Nanobody mutations against a helical patch of a Bacteroidota RNA-binding protein

A surface that mixes acidic, basic and oily side chains asks a binder to cover the hydrocarbon without stranding the charges beside it. The site here, a mostly helical patch on an RNA-binding protein from Bacteroidota, posed that problem to a 123-residue nanobody. Every structure and binding outcome below was computed, and none was measured.

Target sequence: MLPLLKQDVLKNSNEQTLKEAINELLKSYKLENGVNNSRLIKSWDDVTGDMISKHTEQIFIKKTTLYVKLDSPALKHELSFARSKLIKLLNKSVNRNIIEEIVFL

Starting nanobody: QVQLQESGGGLVQAGGSLRLTCALSERNLSSYVLGWFRQPPGKEREFVASLGWSTGITHYTDSVKGRFTISRDNAENTLYLQMNSLKTEDTAVYYCAAFESFLAVALGEALYWGQGTQVTVSS

This is the structural model for those sequences.
């Protein structure tokens, strides 16, 4: 994918200004990733339904792994059989391949 | 209880279009996921498309992506399936259904099913 903002960022050609411009691009990419992570986490309610989402105590993403803490060992066990379907549904809900793995805490 | 009634099926030539409609009796659908399934002749019922009512999030089976569009009209309590570029393989009875979640859709475990509408695509 071409870096769409590259020409605008490179107009100031001294080394310090270039480093500052690169850092602003990286911050922009980190913010975009955070938004997509948040969208995936919000889709958890639609993907699992109200009953399961009400029993979700903690949910977060590190790297490409979704971590989910459930307050019910029975739900944890049941959802473990649907891990691959959950990964596909969550990623498709945001049209991006964000997570590769789910770990139930 | 939610009642679902499909309409809009019929006979169409390959390459043609049809729009299926599903009228839903329940006024508050915000917690539901709605879906279209189809049963081809002599085969099991299979997933086509789904839509989270409140969020608008959609999923499609691979064979219909780019050709079919699921949508809703909240004011009319109506679910649609726009089917373009129809193929003979799309011949089936099409069912509207309501689900608790997208996972329930993936498992085929609907809360409510419609009675179905026949779509026949001739070559």
């Amino acid at each position: 994918m071409l870096p769409l903002l590259k020409q605008d960022v490179l107009k100031n050609s001294n080394e310090q200004t270039l480093k500052e411009a690169i850092n602003e691009l990286l911050k922009s990419y980190k913010l975009e990733n955070g938004v997509n992570n948040s969208r995936l986490i919000k889709s958890w309610d639609d993907v699992t339904g109200d009953m399961i989402s009400k029993h979700t105590e903690q949910i977060f993403i590190k790297k490409t792994t979704l971590y989910v803490k459930l307050d019910s060992p029975a739900l944890k066990h049941e959802l473990s059989f649907a891990r691959s379907k959950l990964i596909k549904l969550l990623n498709k809900s945001v049209n991006r391949n964000i997570i590769e793995e789910i770990v139930f805490l | 209880q939610v009642q679902l009634q499909e309409s809009g099926g019929g006979l169409v030539q390959a390459g043609g279009s049809l729009r299926l409609t599903c009228a839903l009796s329940e006024r508050n659908l915000s917690s539901y996921v709605l879906g279209w399934f189809r049963q081809p002749p002599g085969k099991e019922r299979e997933f086509v498309a789904s839509l989270g009512w409140s969020t608008g999030i959609t999923h499609y089976t691979d064979s219909v992506k780019g050709r079919f569009t699921i949508s809703r009209d909240n004011a009319e309590n109506t679910l649609y399936l726009q089917m373009n570029s129809l193929k003979t393989e799309d011949t089936a009875v099409y069912y509207c259904a309501a689900f608790e979640s997208f996972l329930a859709v993936a498992l085929g475990e609907a809360l409510y099913w419609g009675q179905g509408t026949q779509v026949t695509v001739s070559s």

Residues are numbered sequentially along each chain, without an antibody numbering scheme. In the starting model, the binder's CDR3 loop made backbone hydrogen bonds to target Asp46 and Val47, while CDR2 touched target Ser43, Asp46, Leu89, Lys92 and Ser93. A script chose the mutations, all in the binder, and each step was compared with the reference, the best design up to that point.

The first step put isoleucine in place of Ser31 in CDR1 and tyrosine in place of Phe102 in CDR3. Ser31 had grazed target Asp50, while Phe102 had lain against Asp46, Val47 and Leu89, hydrogen-bonding to Asp46 backbone to backbone. In our computational screen, the pair was predicted to weaken binding. No reliable pose emerged. The added hydroxyl may have suited its oily neighbours poorly, but either mutation could have been responsible.

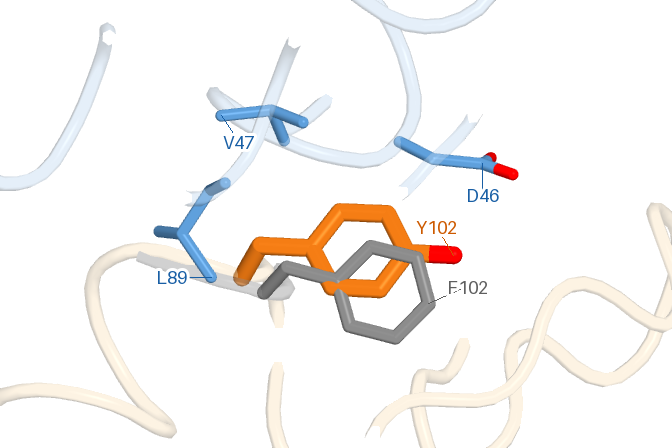
Tyrosine in place of Phe102, overlaid on the earlier pose near target Asp46, Val47 and Leu89, with the old side chain gray, the new one orange and target residues blue. Dashes in these pictures mark polar contacts in a single prediction; the discussion ignores those that don't recur across predictions.

Next came valine in place of Ile57 in CDR2, with aspartate in place of Ser101 and alanine in place of Leu103 in CDR3. Ile57 had touched target Ser43 and Ser93, Ser101 had met Thr48 and hydrogen-bonded to the Val47 backbone, and Leu103 had covered Ala82 and Leu89 while pairing its backbone with Val47. For this variant, we'd expect weaker binding than the reference's. It could not be placed with confidence, possibly because two hydrophobic side chains had shrunk at once.

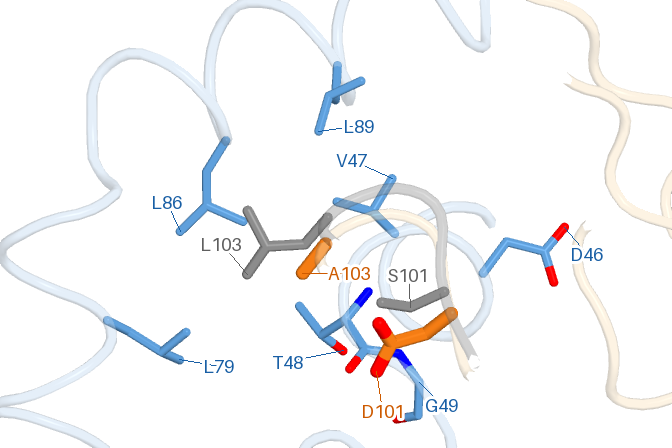
Alanine in place of Leu103 and aspartate in place of Ser101, overlaid on the earlier pose near target Val47, Thr48, Leu86 and Leu89.

Valine in place of Ile57, the neighbour of target Ser43 and Ser93, was then tried alone. With it swapped in, the nanobody ended up a weaker predicted binder, again lacking a dependable pose. Valine is just one carbon smaller, which suggested that isoleucine's reach mattered here.

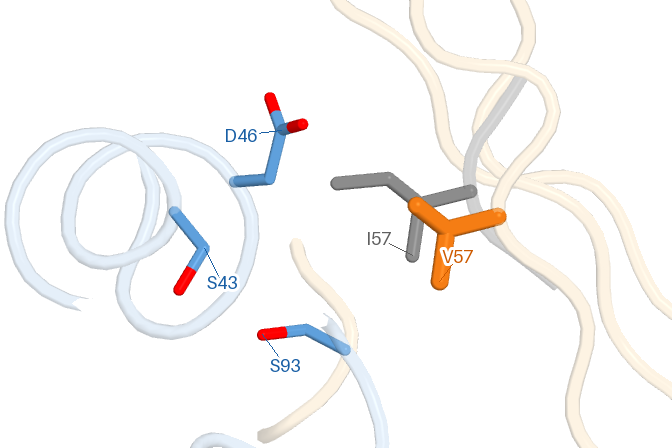
Valine in place of Ile57, with target Ser43, Asp46 and Ser93.

The following step combined tyrosine in place of His59 in CDR2 with arginine in place of Phe102. His59 had touched target Leu89, Lys92 and Ser93, hydrogen-bonding to the last, and Phe102 had covered Asp46, Val47 and Leu89. With the reference as the baseline, the pair raised predicted affinity and became the new reference. Tyr59 rested on Lys92. Arg102 formed a salt bridge with Asp46, packed and paired backbones with Val47, and hydrogen-bonded to Ser93 and the Leu89 backbone. Binder Ala106 gained a backbone hydrogen bond to Lys85, while Thr55 lost its bond to Asp46 and Ile57 left Ser93. The new polar contacts may have outweighed the losses, though neither mutation could be credited alone.

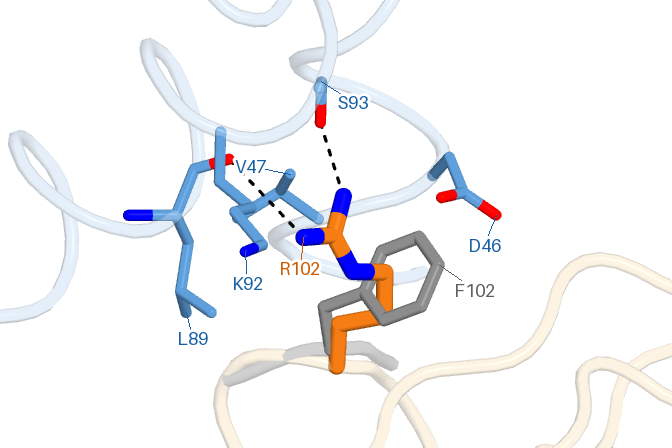
Arginine in place of Phe102, with target Asp46, Val47, Leu89, Lys92 and Ser93.

Three adjacent CDR3 residues then changed: threonine in place of Ser101, and tyrosine in place of both Arg102 and Leu103. Ser101 had touched target Thr48, Arg102 had bridged to Asp46, and Leu103 had lain on Leu86 and Leu89. The set was predicted to weaken binding greatly, and gave no trustworthy pose. The salt bridge was no longer possible, and neighbouring rings may have crowded the loop.

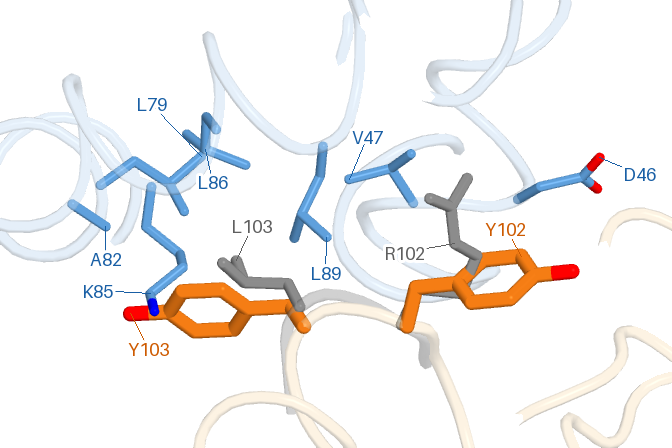
Tyrosine in place of Leu103 and Arg102, with target Asp46, Val47, Leu86 and Leu89.

Another step put histidine back in place of Tyr59, which had rested on target Lys92. We'd expect this variant to bind more weakly than the reference. His59 found no lasting contact, and Arg102 lost its hydrogen bond to the Leu89 backbone. Tyrosine thus earned its place alongside Arg102, probably because its larger ring better covered the lysine's hydrocarbon stem.

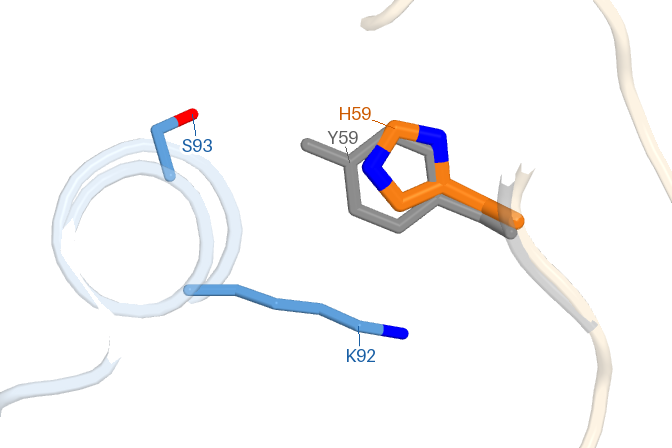
Histidine in place of Tyr59, with target Lys92 and Ser93.

Then came arginine in place of Ser54 and serine in place of Thr55 in CDR2, with phenylalanine in place of Arg102. Ser54 had made no consistent contact, Thr55 had brushed target Asp46, and Arg102 had held the salt bridge to it. With these swapped in, the nanobody ended up a stronger predicted binder and became the reference. Arg54 took over the bridge, Ser55 still brushed Asp46, and Phe102 resumed its original contacts. Tyr59 gained packing on Leu89 and a hydrogen bond to its backbone, and Ile57 regained Ser93, though Ala106 lost its bond to Lys85 and packing on Leu89. A plausible reading was that CDR2 now supplied the charge, freeing position 102 for hydrophobic packing.

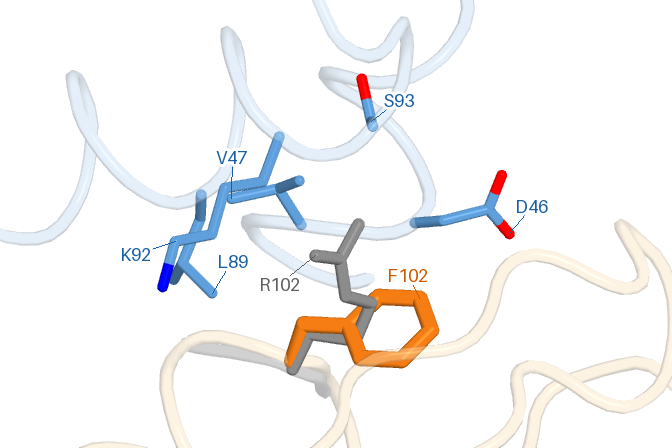
Phenylalanine in place of Arg102, with target Asp46, Val47, Leu89, Lys92 and Ser93.

The next variant carried threonine in place of Ser55, and phenylalanine in place of both Tyr59 and CDR3's Leu107. Ser55 had skimmed target Asp46, Tyr59 had engaged Leu89 and Lys92, and Leu107 had leaned on Lys85. Against the reference, these lowered predicted affinity sharply, leaving the pose unresolved. Losing the tyrosine hydroxyl, the likely donor to the Leu89 backbone, was one candidate cause.

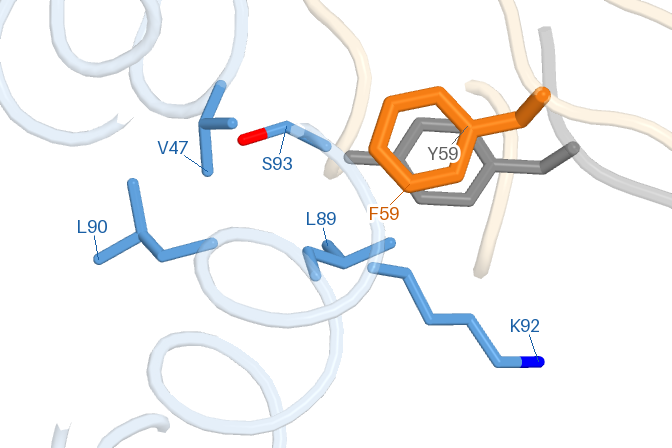
Phenylalanine in place of Tyr59, with target Leu89, Lys92 and Ser93.

Proline in place of Ser101 was paired with valine in place of Leu103. Ser101 had touched target Thr48, and Leu103 had spanned Ala82, Lys85, Leu86 and Leu89. The screen predicted much weaker binding, with no credible pose. Proline restricts the backbone and valine branches close to it, so either might have disturbed the loop's pairing with Asp46 and Val47.

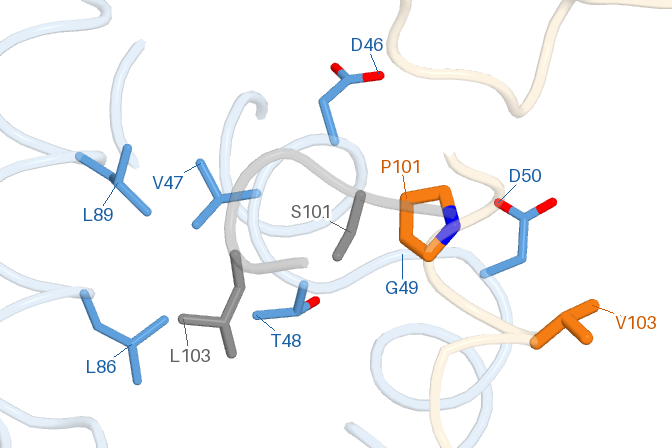
Valine in place of Leu103 and proline in place of Ser101, overlaid on the earlier pose near target Asp46, Val47, Thr48 and Leu89.

A further step put leucine in place of Ser55, valine in place of Tyr59 and lysine in place of Phe102. Ser55 had sat at the edge of target Asp46, and both rings had packed on Leu89. Here we'd expect far weaker binding than the reference's. The model settled on no convincing arrangement. Removing both rings probably cost much packing, whereas a positive charge at 102 had been tolerated earlier as arginine.

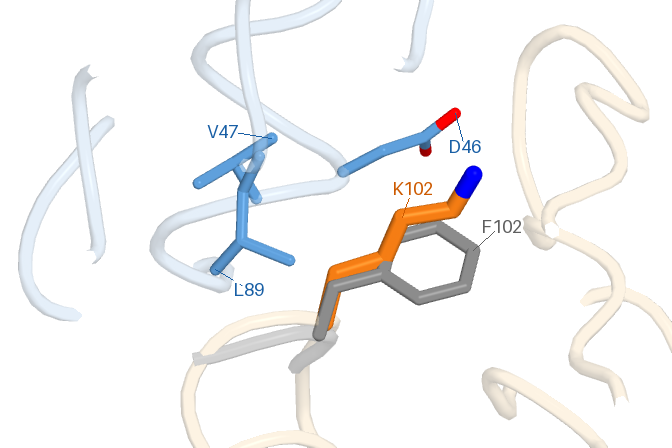
Lysine in place of Phe102, with target Asp46, Val47 and Leu89.

Glutamine in place of Arg54, the partner of target Asp46, came with arginine in place of Leu103, which had lain among Ala82, Lys85, Leu86 and Leu89. With both swapped in, the nanobody ended up a much weaker predicted binder, its placement uncertain. One mutation removed a complementary charge and the other put a cation on an oily patch beside Lys85, so both could have contributed.

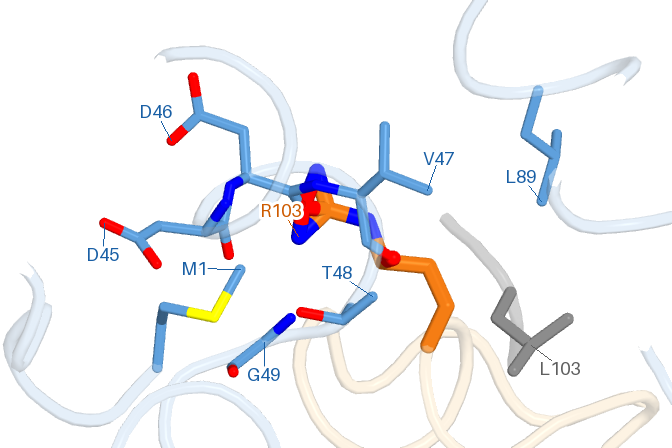
Arginine in place of Leu103, with target Asp46, Val47, Thr48 and Leu89.

The next step was alanine in place of Gly52, a CDR2 residue with no persistent target contact. Relative to the reference, it raised predicted affinity and was carried forward. The new methyl packed against target Asp46, and Arg54 now bridged to Asp50 as well. Alanine may have filled a small gap and steadied the loop, positioning the arginine between the acids.

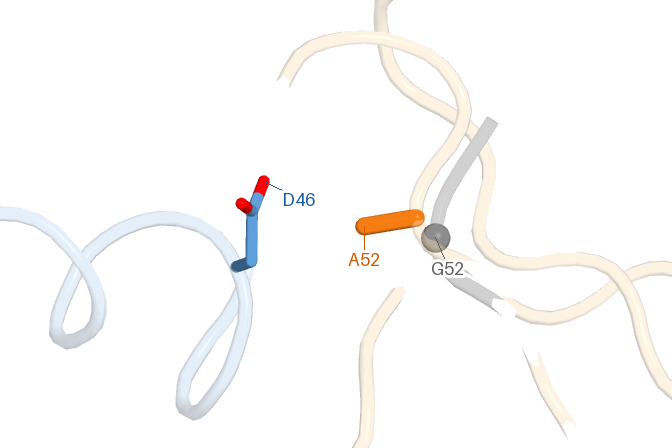
Alanine in place of Gly52, with target Asp46.

Tyrosine in place of Arg54 then altered the residue bridging target Asp46 and Asp50. This was predicted to weaken binding severely, and no reliable pose remained. A neutral ring cannot form those salt bridges. Since serine here had allowed a pose in earlier designs, the ring's bulk may also have counted.

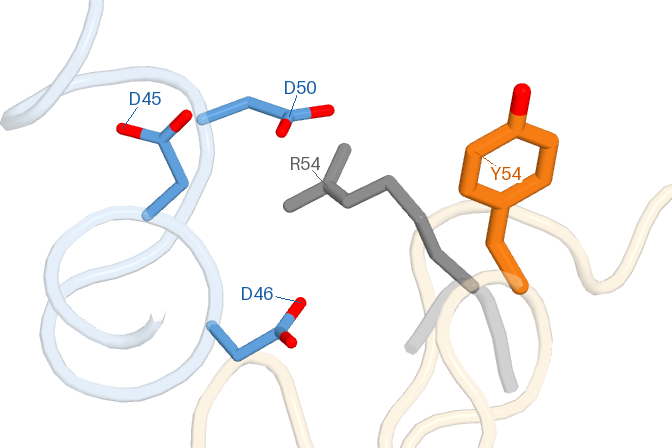
Tyrosine in place of Arg54, with target Asp45, Asp46 and Asp50.

Tyrosine in place of Ser31 changed a residue that had only grazed target Asp50. We'd expect weaker binding from this variant than from the reference. Tyr31 did pack on Asp50, so the contacts did not explain the loss, although a ring might have hindered that acid's access to water.

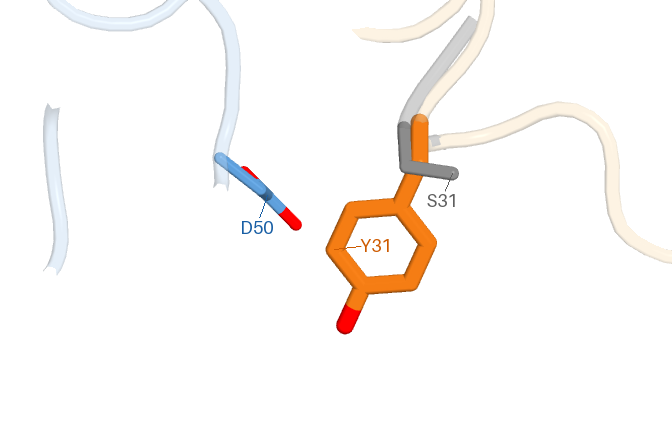
Tyrosine in place of Ser31, with target Asp50.

Serine in place of Arg54, aspartate in place of Leu103 and leucine in place of Ala106 followed. Arg54 had bridged target Asp46 and Asp50, Leu103 had covered Ala82, Lys85 and Leu89, and Ala106 had lightly touched the latter two. With these swapped in, the nanobody ended up a far weaker predicted binder, without a settled pose. Giving up the salt bridges while placing an acid against hydrocarbon was a likely, though unseparated, cause.

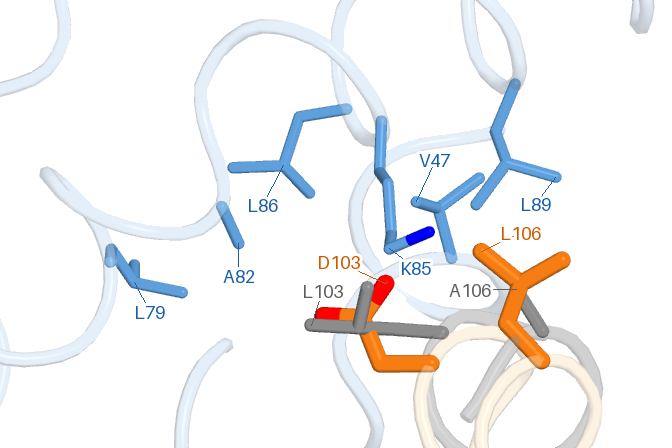
Aspartate in place of Leu103 and leucine in place of Ala106, overlaid on the earlier pose near target Ala82, Lys85, Leu86 and Leu89.

In CDR1, histidine in place of Ser31 was joined by tyrosine in place of Val33. The old residues had just reached target Asp50 and Asp46, respectively. With the reference as the baseline, the pair lowered predicted affinity steeply and yielded no dependable pose. The rings may have crowded the acids that Arg54 engaged.

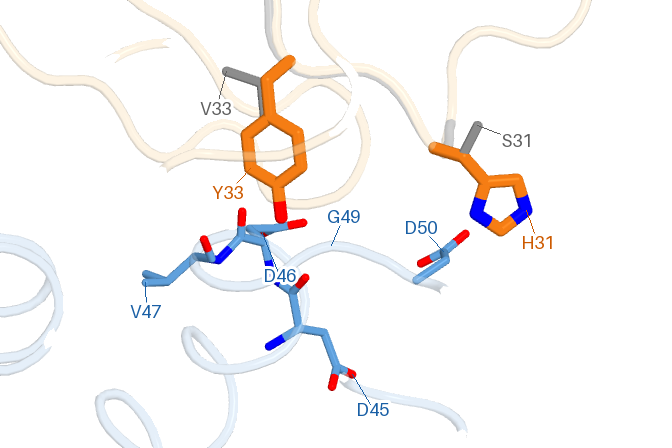
Tyrosine in place of Val33 and histidine in place of Ser31, with target Asp45, Asp46 and Asp50.

Valine in place of Ser31 was combined with asparagine in place of Tyr59 and aspartate in place of Ser101. Ser31 had skimmed target Asp50, Tyr59 had engaged Leu89, Lys92 and Ser93, and Ser101 had touched Thr48. The screen predicted much weaker binding, and the nanobody adopted a different pose. Val31 made no lasting contact, Asn59 brushed Ser72, Ala74, Leu75 and Glu78, and Asp101 formed a salt bridge with Lys85. That bridge apparently could not make up for the original interface.

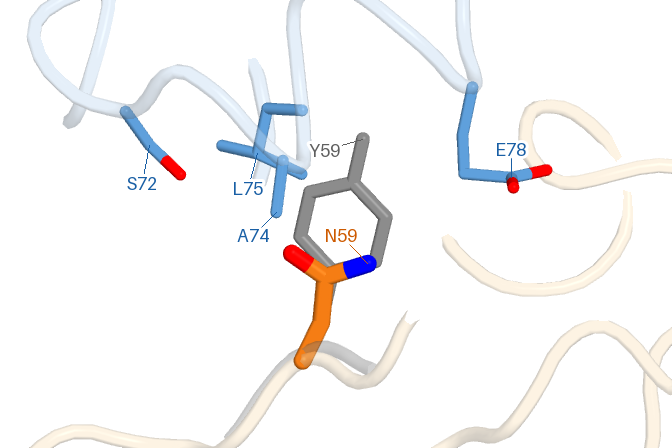
Asparagine in place of Tyr59, with the old binder overlaid on the new pose near target Ser72, Ala74, Leu75 and Glu78.

The best design overall carried alanine in place of Gly52, arginine in place of Ser54, serine in place of Thr55 and tyrosine in place of His59, all in CDR2. It was predicted to bind far better than the start, with a confidently modelled interface.

Final nanobody: QVQLQESGGGLVQAGGSLRLTCALSERNLSSYVLGWFRQPPGKEREFVASLAWRSGITYYTDSVKGRFTISRDNAENTLYLQMNSLKTEDTAVYYCAAFESFLAVALGEALYWGQGTQVTVSS

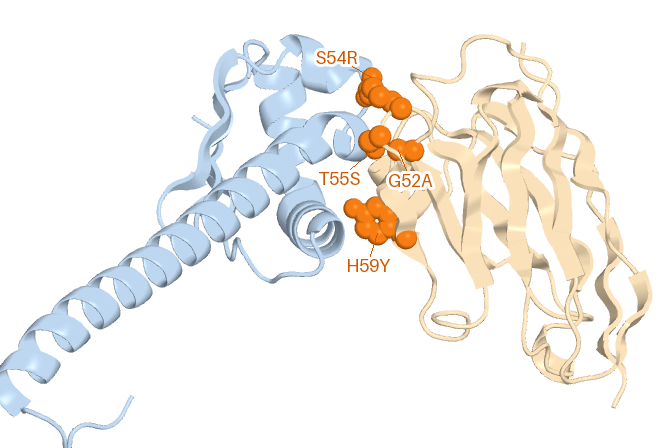
The whole final complex, with the target pale blue, the binder pale orange and side chains differing from the start shown as orange spheres.

The predictions favored a binder that met the target's acids with CDR2: arginine at 54 for Asp46 and Asp50, with a small alanine at 52 against Asp46. Ser55 also hydrogen-bonded to Asp46 in the final model, though its contribution was never isolated. They favored isoleucine over valine at 57, against target Ser43, and tyrosine at 59, covering Leu89, Lys92 and Ser93 and bonding to the Leu89 backbone.

In CDR3, they favored keeping Phe102 and Leu103, whose backbones paired with target Asp46 and Val47 and whose side chains shared Leu89, flanked by Ser101 on Thr48 and Leu107 on Lys85. Arginine was also workable at 102. The predictions argued against a ring at 54 or 31 and, less firmly because those mutations came in groups, against bulk at 33, loss of the ring at 59, and replacing Ser101 or Leu103.